Q: What is the target, and where does the binder sit?

A: It is a PIN domain-containing protein from Sulfolobaceae. The site spans several helices and neighbouring loops, mixing nonpolar patches with charged side chains. All structures and binding outcomes here come from computation, not measurement.

Q: The target sequence is: MRILIDTSFILPALGIDVGEQVVNLIREFYNHEVYFIELSLLEAMWVIKRLIKQGIEVDFSAVRTGLKSINKTYHLLRIPTRAYINAVNDKRHSDLIDLILYYTAKAYNLKLLSLDNKLKEIDRERIIIQNLDE

The starting minibinder, 63 residues long, is: MSPPRMLSKKERREVRIPLRIIRLAGEKGYWGKKHSAKETEEALEEAEKEAEKIVEAQEKEEQ

Here is the predicted structure of the unmutated complex.
């Protein structure tokens, strides 16, 4: 399967816990074509800045190793212009990065792997998946 | 969703191993349909053993 992942699937590589369900799905990636966008790395950096602001010690050696691993393991996609435009115009959802991911997946004929139920609820085109058994 | 926290060293290892397996599988071309299920399973076992060695070396270097 050809899948686009959201930020939740990037965070464990940087040493951040987002739950065992995510890690279990990552264990299934080995026989799929896995893609990501640069904005998900930016969003991951905002999560790290938030952890630092909360006083949580962040292992930057692990972050650096994880960023290198993401770039060597997954395929980076360029976000097409139409994905930006469609995301801005879609009033059904408030998170712009979620919508950019959605319309990027649509533009490349990919599935979007996301555990976000709010985004799943607006998906009328069966683009979003929440498991890899299909 | 729970607030984010840092993974322990053991938990980090449990993420790093599958990430390395994905990378090794890609390098060996297991994404094609020219391999039997048995050949794929054997290759994954070898990739897992190799990934464990690589991750262990990473952990020692970080100490």
């Amino acid at each position: 399967m050809r899948i686009l992942i959201d930020t939740s699937f990037i965070l464990p590589a940087l040493g951040i816990d987002v739950g065992e369900q995510v890690v279990n799905l990552i264990r299934e990636f080995y026989n799929h074509e896995v893609y990501f966008i640069e904005l998900s790395l930016l969003e991951a950096m905002w999560v790290i800045k938030r952890l630092i602001k909360q006083g949580i010690e962040v292992d930057f050696s692990a972050v650096r190793t994880g960023l290198k691993s993401i770039n060597k393991t997954y395929h980076l996609l360029r976000i097409p212009t139409r994905a930006y435009i469609n995301a801005v115009n879609d009033k059904r959802h408030s998170d712009l990065i979620d919508l950019i991911l959605y319309y990027t997946a649509k533009a490349y004929n990919l599935k979007l792997l996301s555990l976000d139920n709010k985004l799943k609820e607006i998906d009328r085109e069966r683009i979003i998946i929440q498991n890899l058994d299909e | 969703m729970s607030p984010p926290r840092m993974l322990s060293k053991k938990e980090r290892r449990e993420v790093r191993i599958p990430l390395r397996i994905i990378r090794l599988a890609g390098e060996k071309g297991y994404w094609g349909k020219k391999h039997s299920a048995k050949e794929t399973e054997e290759a994954l076992e070898e990739a897992e053993k190799e990934a464990e060695k690589i991750v262990e070396a990473q952990e020692k270097e970080e100490q």

How do they meet?

A: The binder's opening loop lies along a target loop, with Arg5 and Leu7 making backbone hydrogen bonds to target Asp17 and Gly15. Its first helix crosses the site, and the following loop and second helix reach target Tyr30.

Q: What happens with lysine in place of the binder's Arg5, valine in place of Arg16 and serine in place of Ala25?

A: Predicted affinity is much lower, and the binder cannot be placed reliably. Arg5 originally forms a salt bridge with target Asp17, while the other two only graze the target. Lysine keeps the charge but changes its geometry, which may matter, though no mutation is isolated.

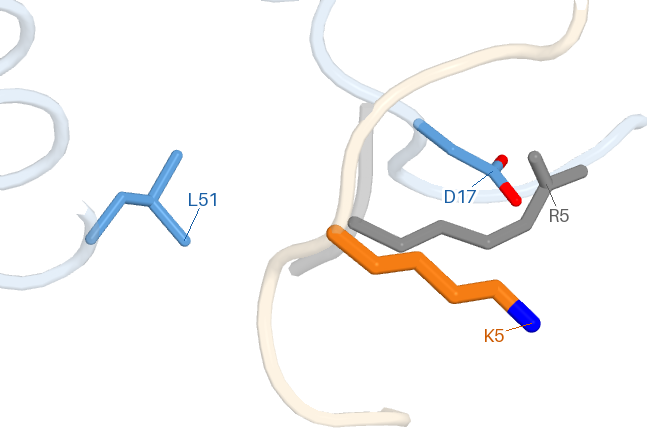
Lysine in place of Arg5 near target Asp17 and Leu51, with the old side chain gray, the new one orange and target residues blue. Dashes in these pictures mark polar contacts in a single prediction; a bond that most other predictions lack is treated as absent in the text.

Q: And tyrosine in place of Leu7, with aspartate in place of Glu62?

A: This is a far poorer predicted binder than the start, with no dependable position. Leu7 rests against target Pro12, Gly15, Ile16 and Asp17, where a hydroxyl might be awkward to bury. Glu62, on the second helix, only brushes target Ser61 and Thr65.

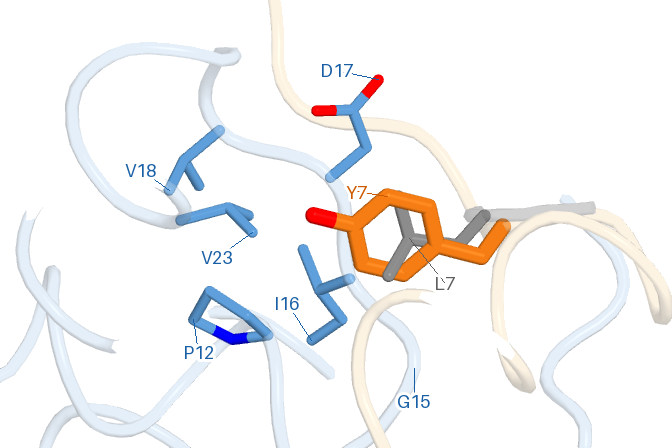
Tyrosine in place of Leu7, with target Pro12, Gly15, Ile16 and Asp17.

Q: What about threonine in place of Arg5 and tyrosine in place of Ile21?

A: The pair is expected to reduce affinity sharply, and the new contacts are uncertain. Threonine cannot form Arg5's salt bridge, a plausible cost, while Ile21 has only a glancing contact with target Tyr30 to lose.

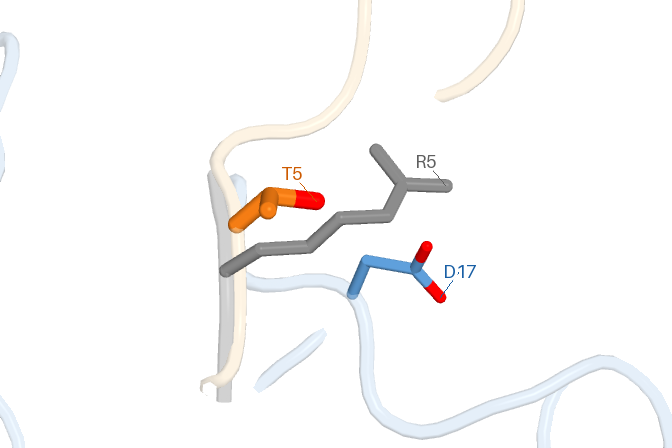
Threonine in place of Arg5, beside target Asp17.

Q: Leucine in place of Glu14 and lysine in place of Arg23?

A: Predicted affinity falls far below the start's, leaving no trustworthy arrangement. Leucine gives up Glu14's salt bridge to target Arg27, and lysine retains a positive charge where Arg23 approaches target Lys72. Their separate effects are unknown.

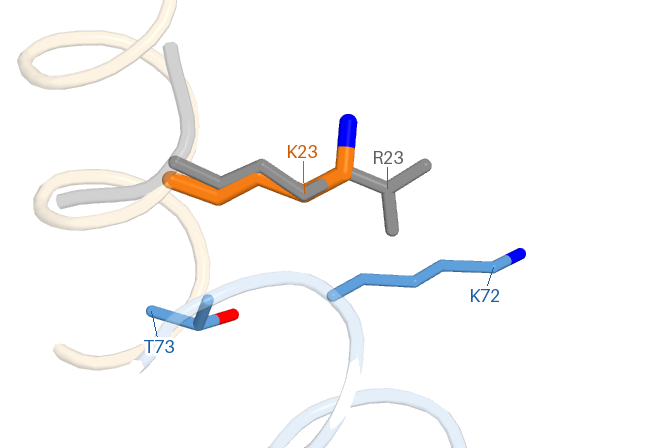
Lysine in place of Arg23, near target Lys72 and Thr73.

Q: How about alanine in place of Ile22 and leucine in place of Trp31?

A: Predicted affinity is about the same, so the start remains the best design so far. Ala22 keeps target Phe29 and Tyr30 but loses Thr73 and Tyr74. Leu31 still touches target Tyr30, without tryptophan's hydrogen bond to its backbone. New contacts, including binder Leu19 with target Thr73, may compensate.

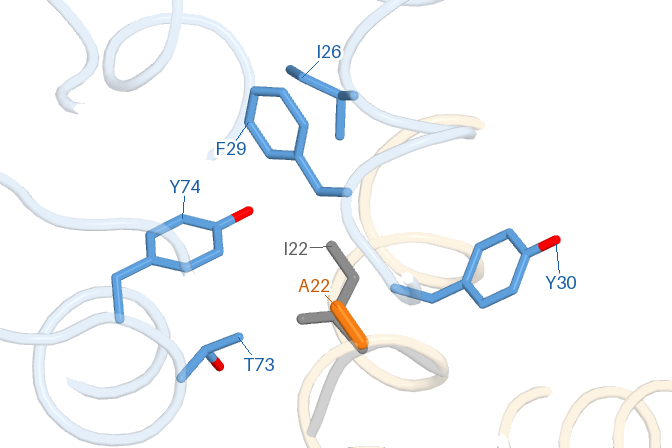
Alanine in place of Ile22, with target Phe29, Tyr30, Thr73 and Tyr74.

Q: What does isoleucine in place of Met6 do?

A: This mutation alone is expected to reduce affinity greatly. Met6 lies against target Gly15 and Val58. Isoleucine's stiffer shape may fit poorly there, but the complex is too uncertain to show it.

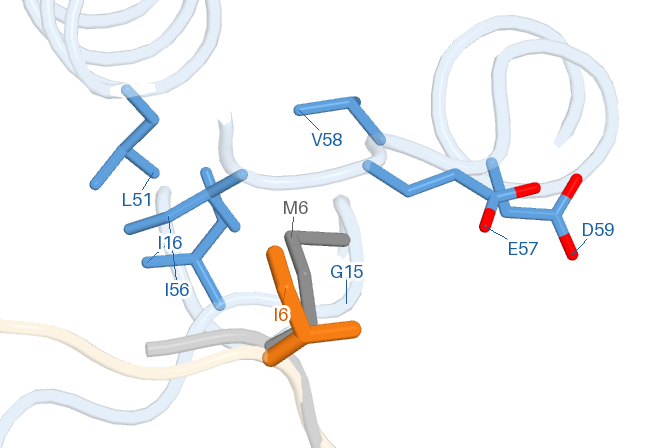
Isoleucine in place of Met6, near target Gly15 and Val58.

Q: And serine in place of Arg12, alanine in place of Glu14 and histidine in place of Arg16?

A: The design is a poorer predicted binder, with its placement unresolved. The first helix gives up salt bridges from Arg12 to target Asp59 and from Glu14 to target Arg27, and the small replacements may offer little in return.

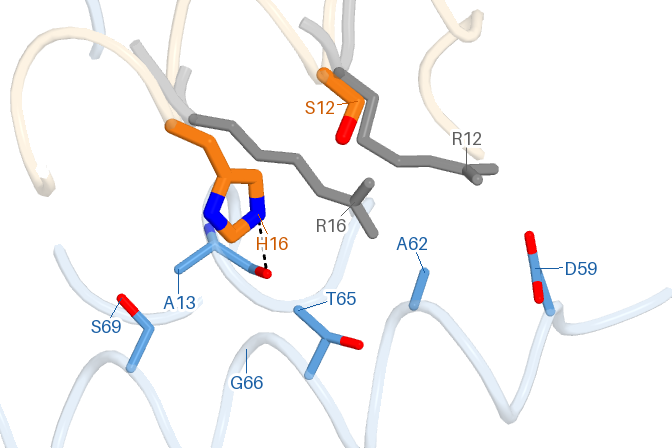
Histidine in place of Arg16 and serine in place of Arg12, with target Asp59, Ala62 and Thr65.

Q: Isoleucine in place of Leu7, with tyrosine in place of Arg23?

A: Predicted affinity is much lower, and no clear binding mode emerges. Isoleucine branches next to the backbone and could disturb Leu7's hydrogen bond to target Gly15. The change beside target Lys72 could also contribute.

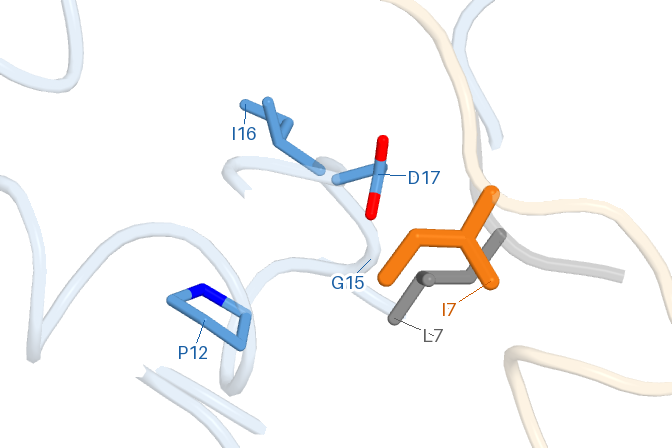
Isoleucine in place of Leu7, against target Pro12, Gly15, Ile16 and Asp17.

Q: Phenylalanine in place of Leu7, with isoleucine in place of Trp31?

A: This is a better predicted binder, and both mutations carry forward. Phe7 keeps leucine's contacts and backbone hydrogen bond, perhaps covering the patch more fully without tyrosine's hydroxyl. Ile31 meets target Glu33, whereas tryptophan meets Tyr30 and Asn31. Either mutation could supply the gain.

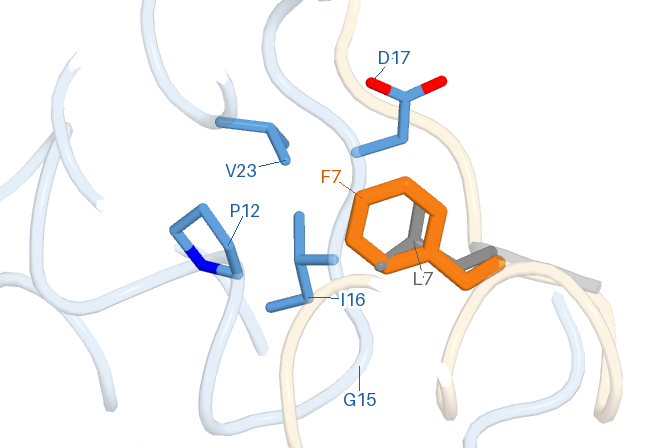
Phenylalanine in place of Leu7, with target Pro12, Gly15, Ile16 and Asp17.

Q: On that design, what about alanine in place of both Arg16 and Arg23, and lysine in place of Glu62?

A: Predicted affinity drops steeply, and the binder's position becomes doubtful. In the best design so far, Arg23 leans on target Lys72 and Thr73, and Glu62 hydrogen bonds to target Thr65. Disrupting these may outweigh any relief of charge repulsion.

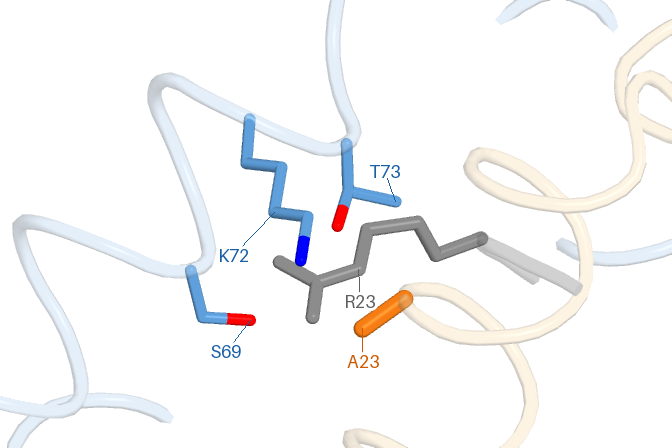
Alanine in place of Arg23, near target Ser69, Lys72 and Thr73.

Q: Leucine in place of Arg5 and phenylalanine in place of Glu62?

A: The result is a far poorer predicted binder, without a reliable fit. Nonpolar side chains can supply neither the salt bridge to target Asp17 nor the hydrogen bond to Thr65, which may explain it.

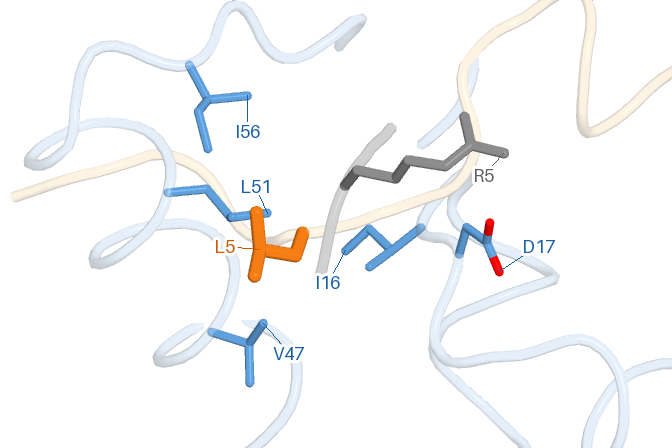
Leucine in place of Arg5, laid onto the earlier design's pose, near target Ile16 and Asp17.

Q: What of phenylalanine in place of Ala43?

A: It is expected to enhance affinity greatly, and it is kept. Ala43, on the second helix, has no consistent target contact, and phenylalanine only skims target Tyr30. The binder's own Tyr30 now settles against that target tyrosine, so the ring may help indirectly, though these contacts hardly explain so large a gain.

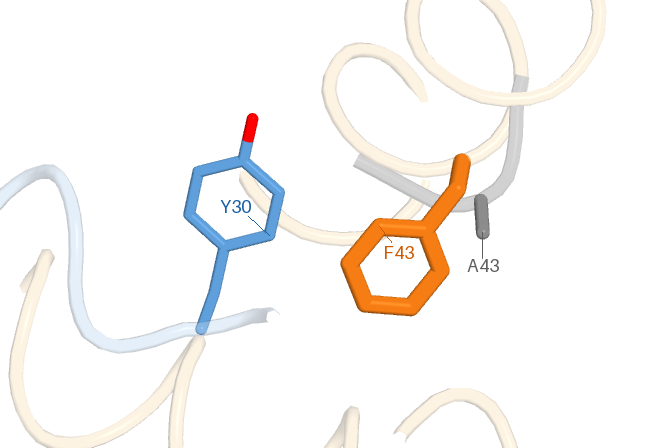
Phenylalanine in place of Ala43, beside target Tyr30.

Q: Tyrosine in place of Arg12, tryptophan in place of Glu14 and glycine in place of Arg23?

A: Predicted affinity is essentially unchanged, and the mutations are set aside. The salt bridges to target Asp59 and Arg27 vanish, and Gly23 scarcely reaches target Lys72. Tyr12, however, hydrogen bonds to the backbone of target Ala13 and touches Gly15 and Ala62, possibly offsetting the losses.

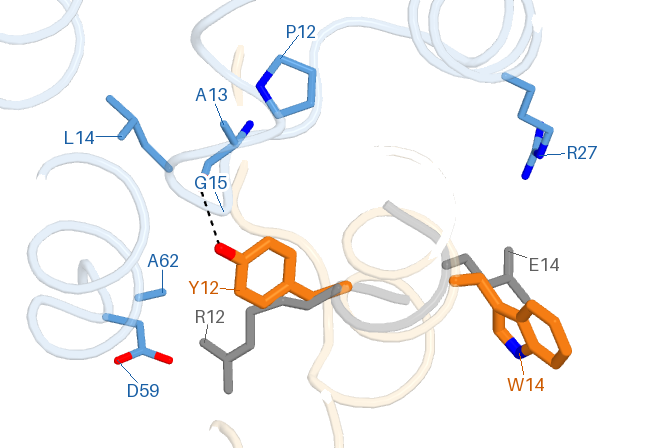
Tyrosine in place of Arg12 and tryptophan in place of Glu14, with target Ala13, Arg27 and Asp59.

Q: And tyrosine in place of Arg5, with methionine in place of Ile22?

A: Predicted affinity is far lower. Met22 keeps isoleucine's partners and adds target Val34. Tyr5 retains the backbone hydrogen bond to target Asp17 but loses the salt bridge and packing. That loss seems the likelier cause, although Arg5 never changes alone.

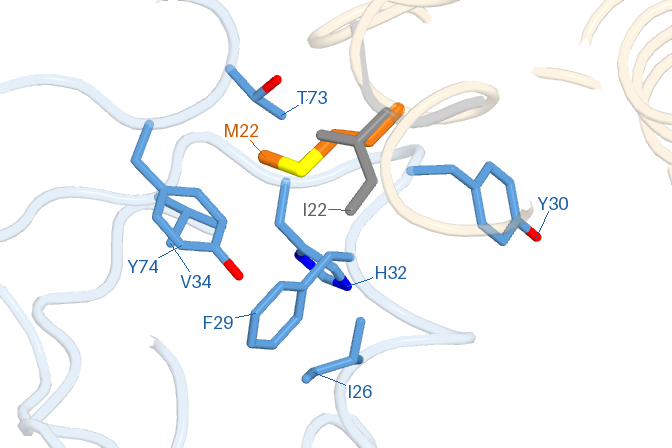
Methionine in place of Ile22, among target Phe29, Tyr30, Val34, Thr73 and Tyr74.

Q: What about arginine in place of both Leu19 and Glu62?

A: This is a much poorer predicted binder, and it sits differently. Leu19 touches target Tyr74, whereas Arg19 forms a salt bridge with target Glu43 and a hydrogen bond with Ser8. Arg62 loses target Thr65. A charge may be unwelcome in leucine's nonpolar setting.

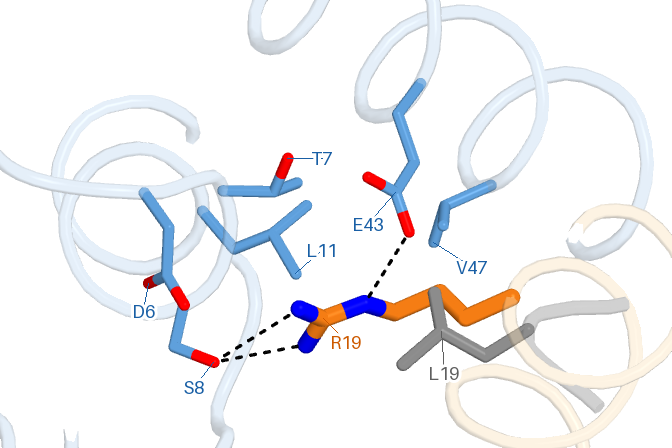
Arginine in place of Leu19, with the old binder laid onto the new pose, near target Ser8, Glu43 and Val47.

Q: Alanine in place of Ile22 and leucine in place of Ile31?

A: Predicted affinity holds about level, and neither is adopted. Ala22 again loses target Thr73 and Tyr74, while Leu31 keeps target Asn31 and His32 but loses Glu33. Binder Leu19 and Ile21 pick up target Thr73 and Tyr30 respectively, suggesting that neighbours can cover for a smaller residue.

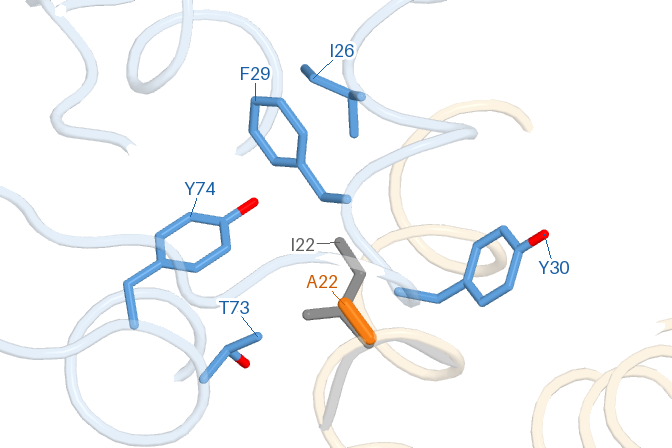
Alanine in place of Ile22, beside target Phe29, Tyr30, Thr73 and Tyr74.

Q: Valine in place of both Met6 and Leu19, and tryptophan in place of the binder's Tyr30?

A: Together they are expected to enhance affinity, giving a new best design so far. Both valines touch the target more lightly than their predecessors. Trp30 gains a hydrogen bond to target Asn31, and binder Met1 and Pro4 gain contact with target Val18. These additions may outweigh the lighter packing.

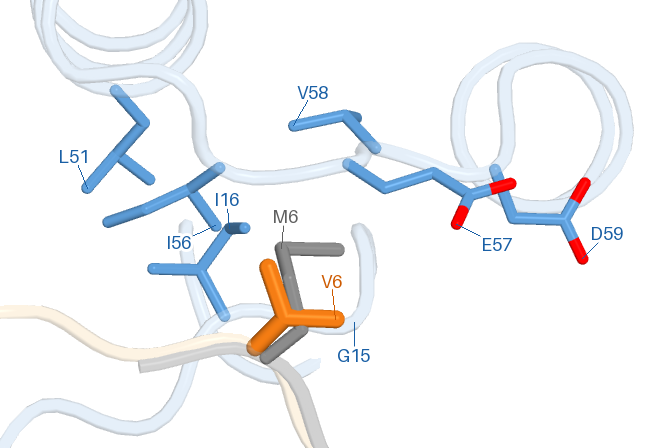
Valine in place of Met6, near target Gly15, Ile16 and Val58.

Q: Glutamate in place of Val6 and isoleucine in place of Val15?

A: Predicted affinity is much lower. Glu6 stays in loose contact but brings a negative charge near target Glu57 and Asp59, which probably repel it. Ile15 keeps target Pro12 and Val23 and adds Ile26, so crowding is also possible.

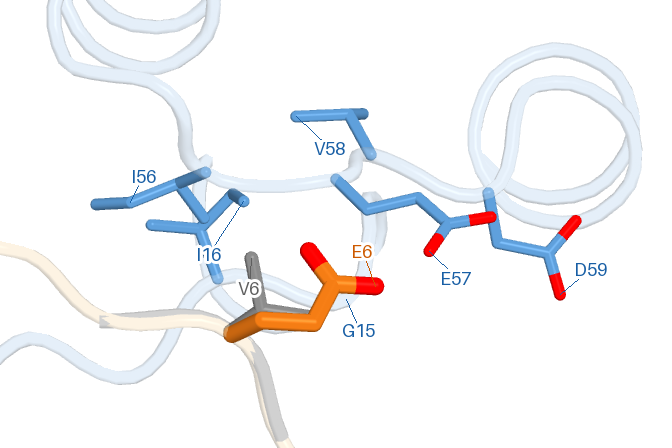
Glutamate in place of Val6, near target Glu57, Val58 and Asp59.

Q: Asparagine in place of Arg20 and valine in place of Ile31?

A: Predicted affinity is higher, and both are retained. Neither residue at position 20 consistently meets the target, and Val31 touches target Asn31, His32 and Glu33 just as isoleucine does. The contacts do not explain the gain.

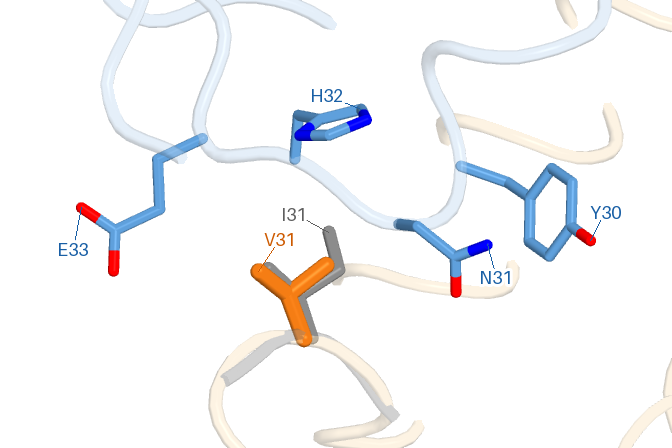
Valine in place of Ile31, with target Asn31, His32 and Glu33.

Q: Which design is best overall?

A: That one, a far better predicted binder than the start. It carries Val6, Phe7, Val19, Asn20, Trp30, Val31 and Phe43, and its sequence is: MSPPRVFSKKERREVRIPVNIIRLAGEKGWVGKKHSAKETEEFLEEAEKEAEKIVEAQEKEEQ

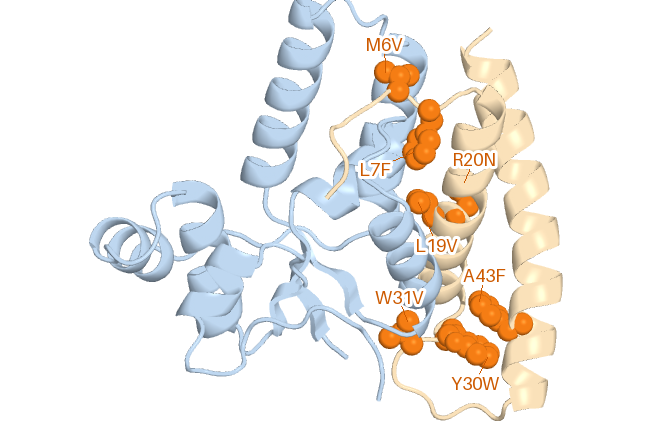
The whole final complex, with the target pale blue, the binder pale orange and side chains that differ from the start as orange spheres.

Q: So what does this target want from a binder?

A: The predictions favor an opening loop paired with the target's backbone, with Arg5 for the salt bridge to target Asp17 and Phe7 over target Pro12 and Gly15. Along the first helix they favor nonpolar side chains at positions 15, 19 and 22, though 22 can be small, and the salt bridges from 12 and 14 appear replaceable when other contacts compensate. Around target Tyr30 to Glu33, they favor an aromatic residue at binder position 30, a compact nonpolar one at 31 and especially Phe43, the only mutation shown to help by itself.

They disfavor isoleucine at position 6, even though valine is accommodated. Judging only from combined mutations, they also disfavor replacing Arg5, tyrosine or isoleucine at 7, a negative charge at 6 and arginine at 19.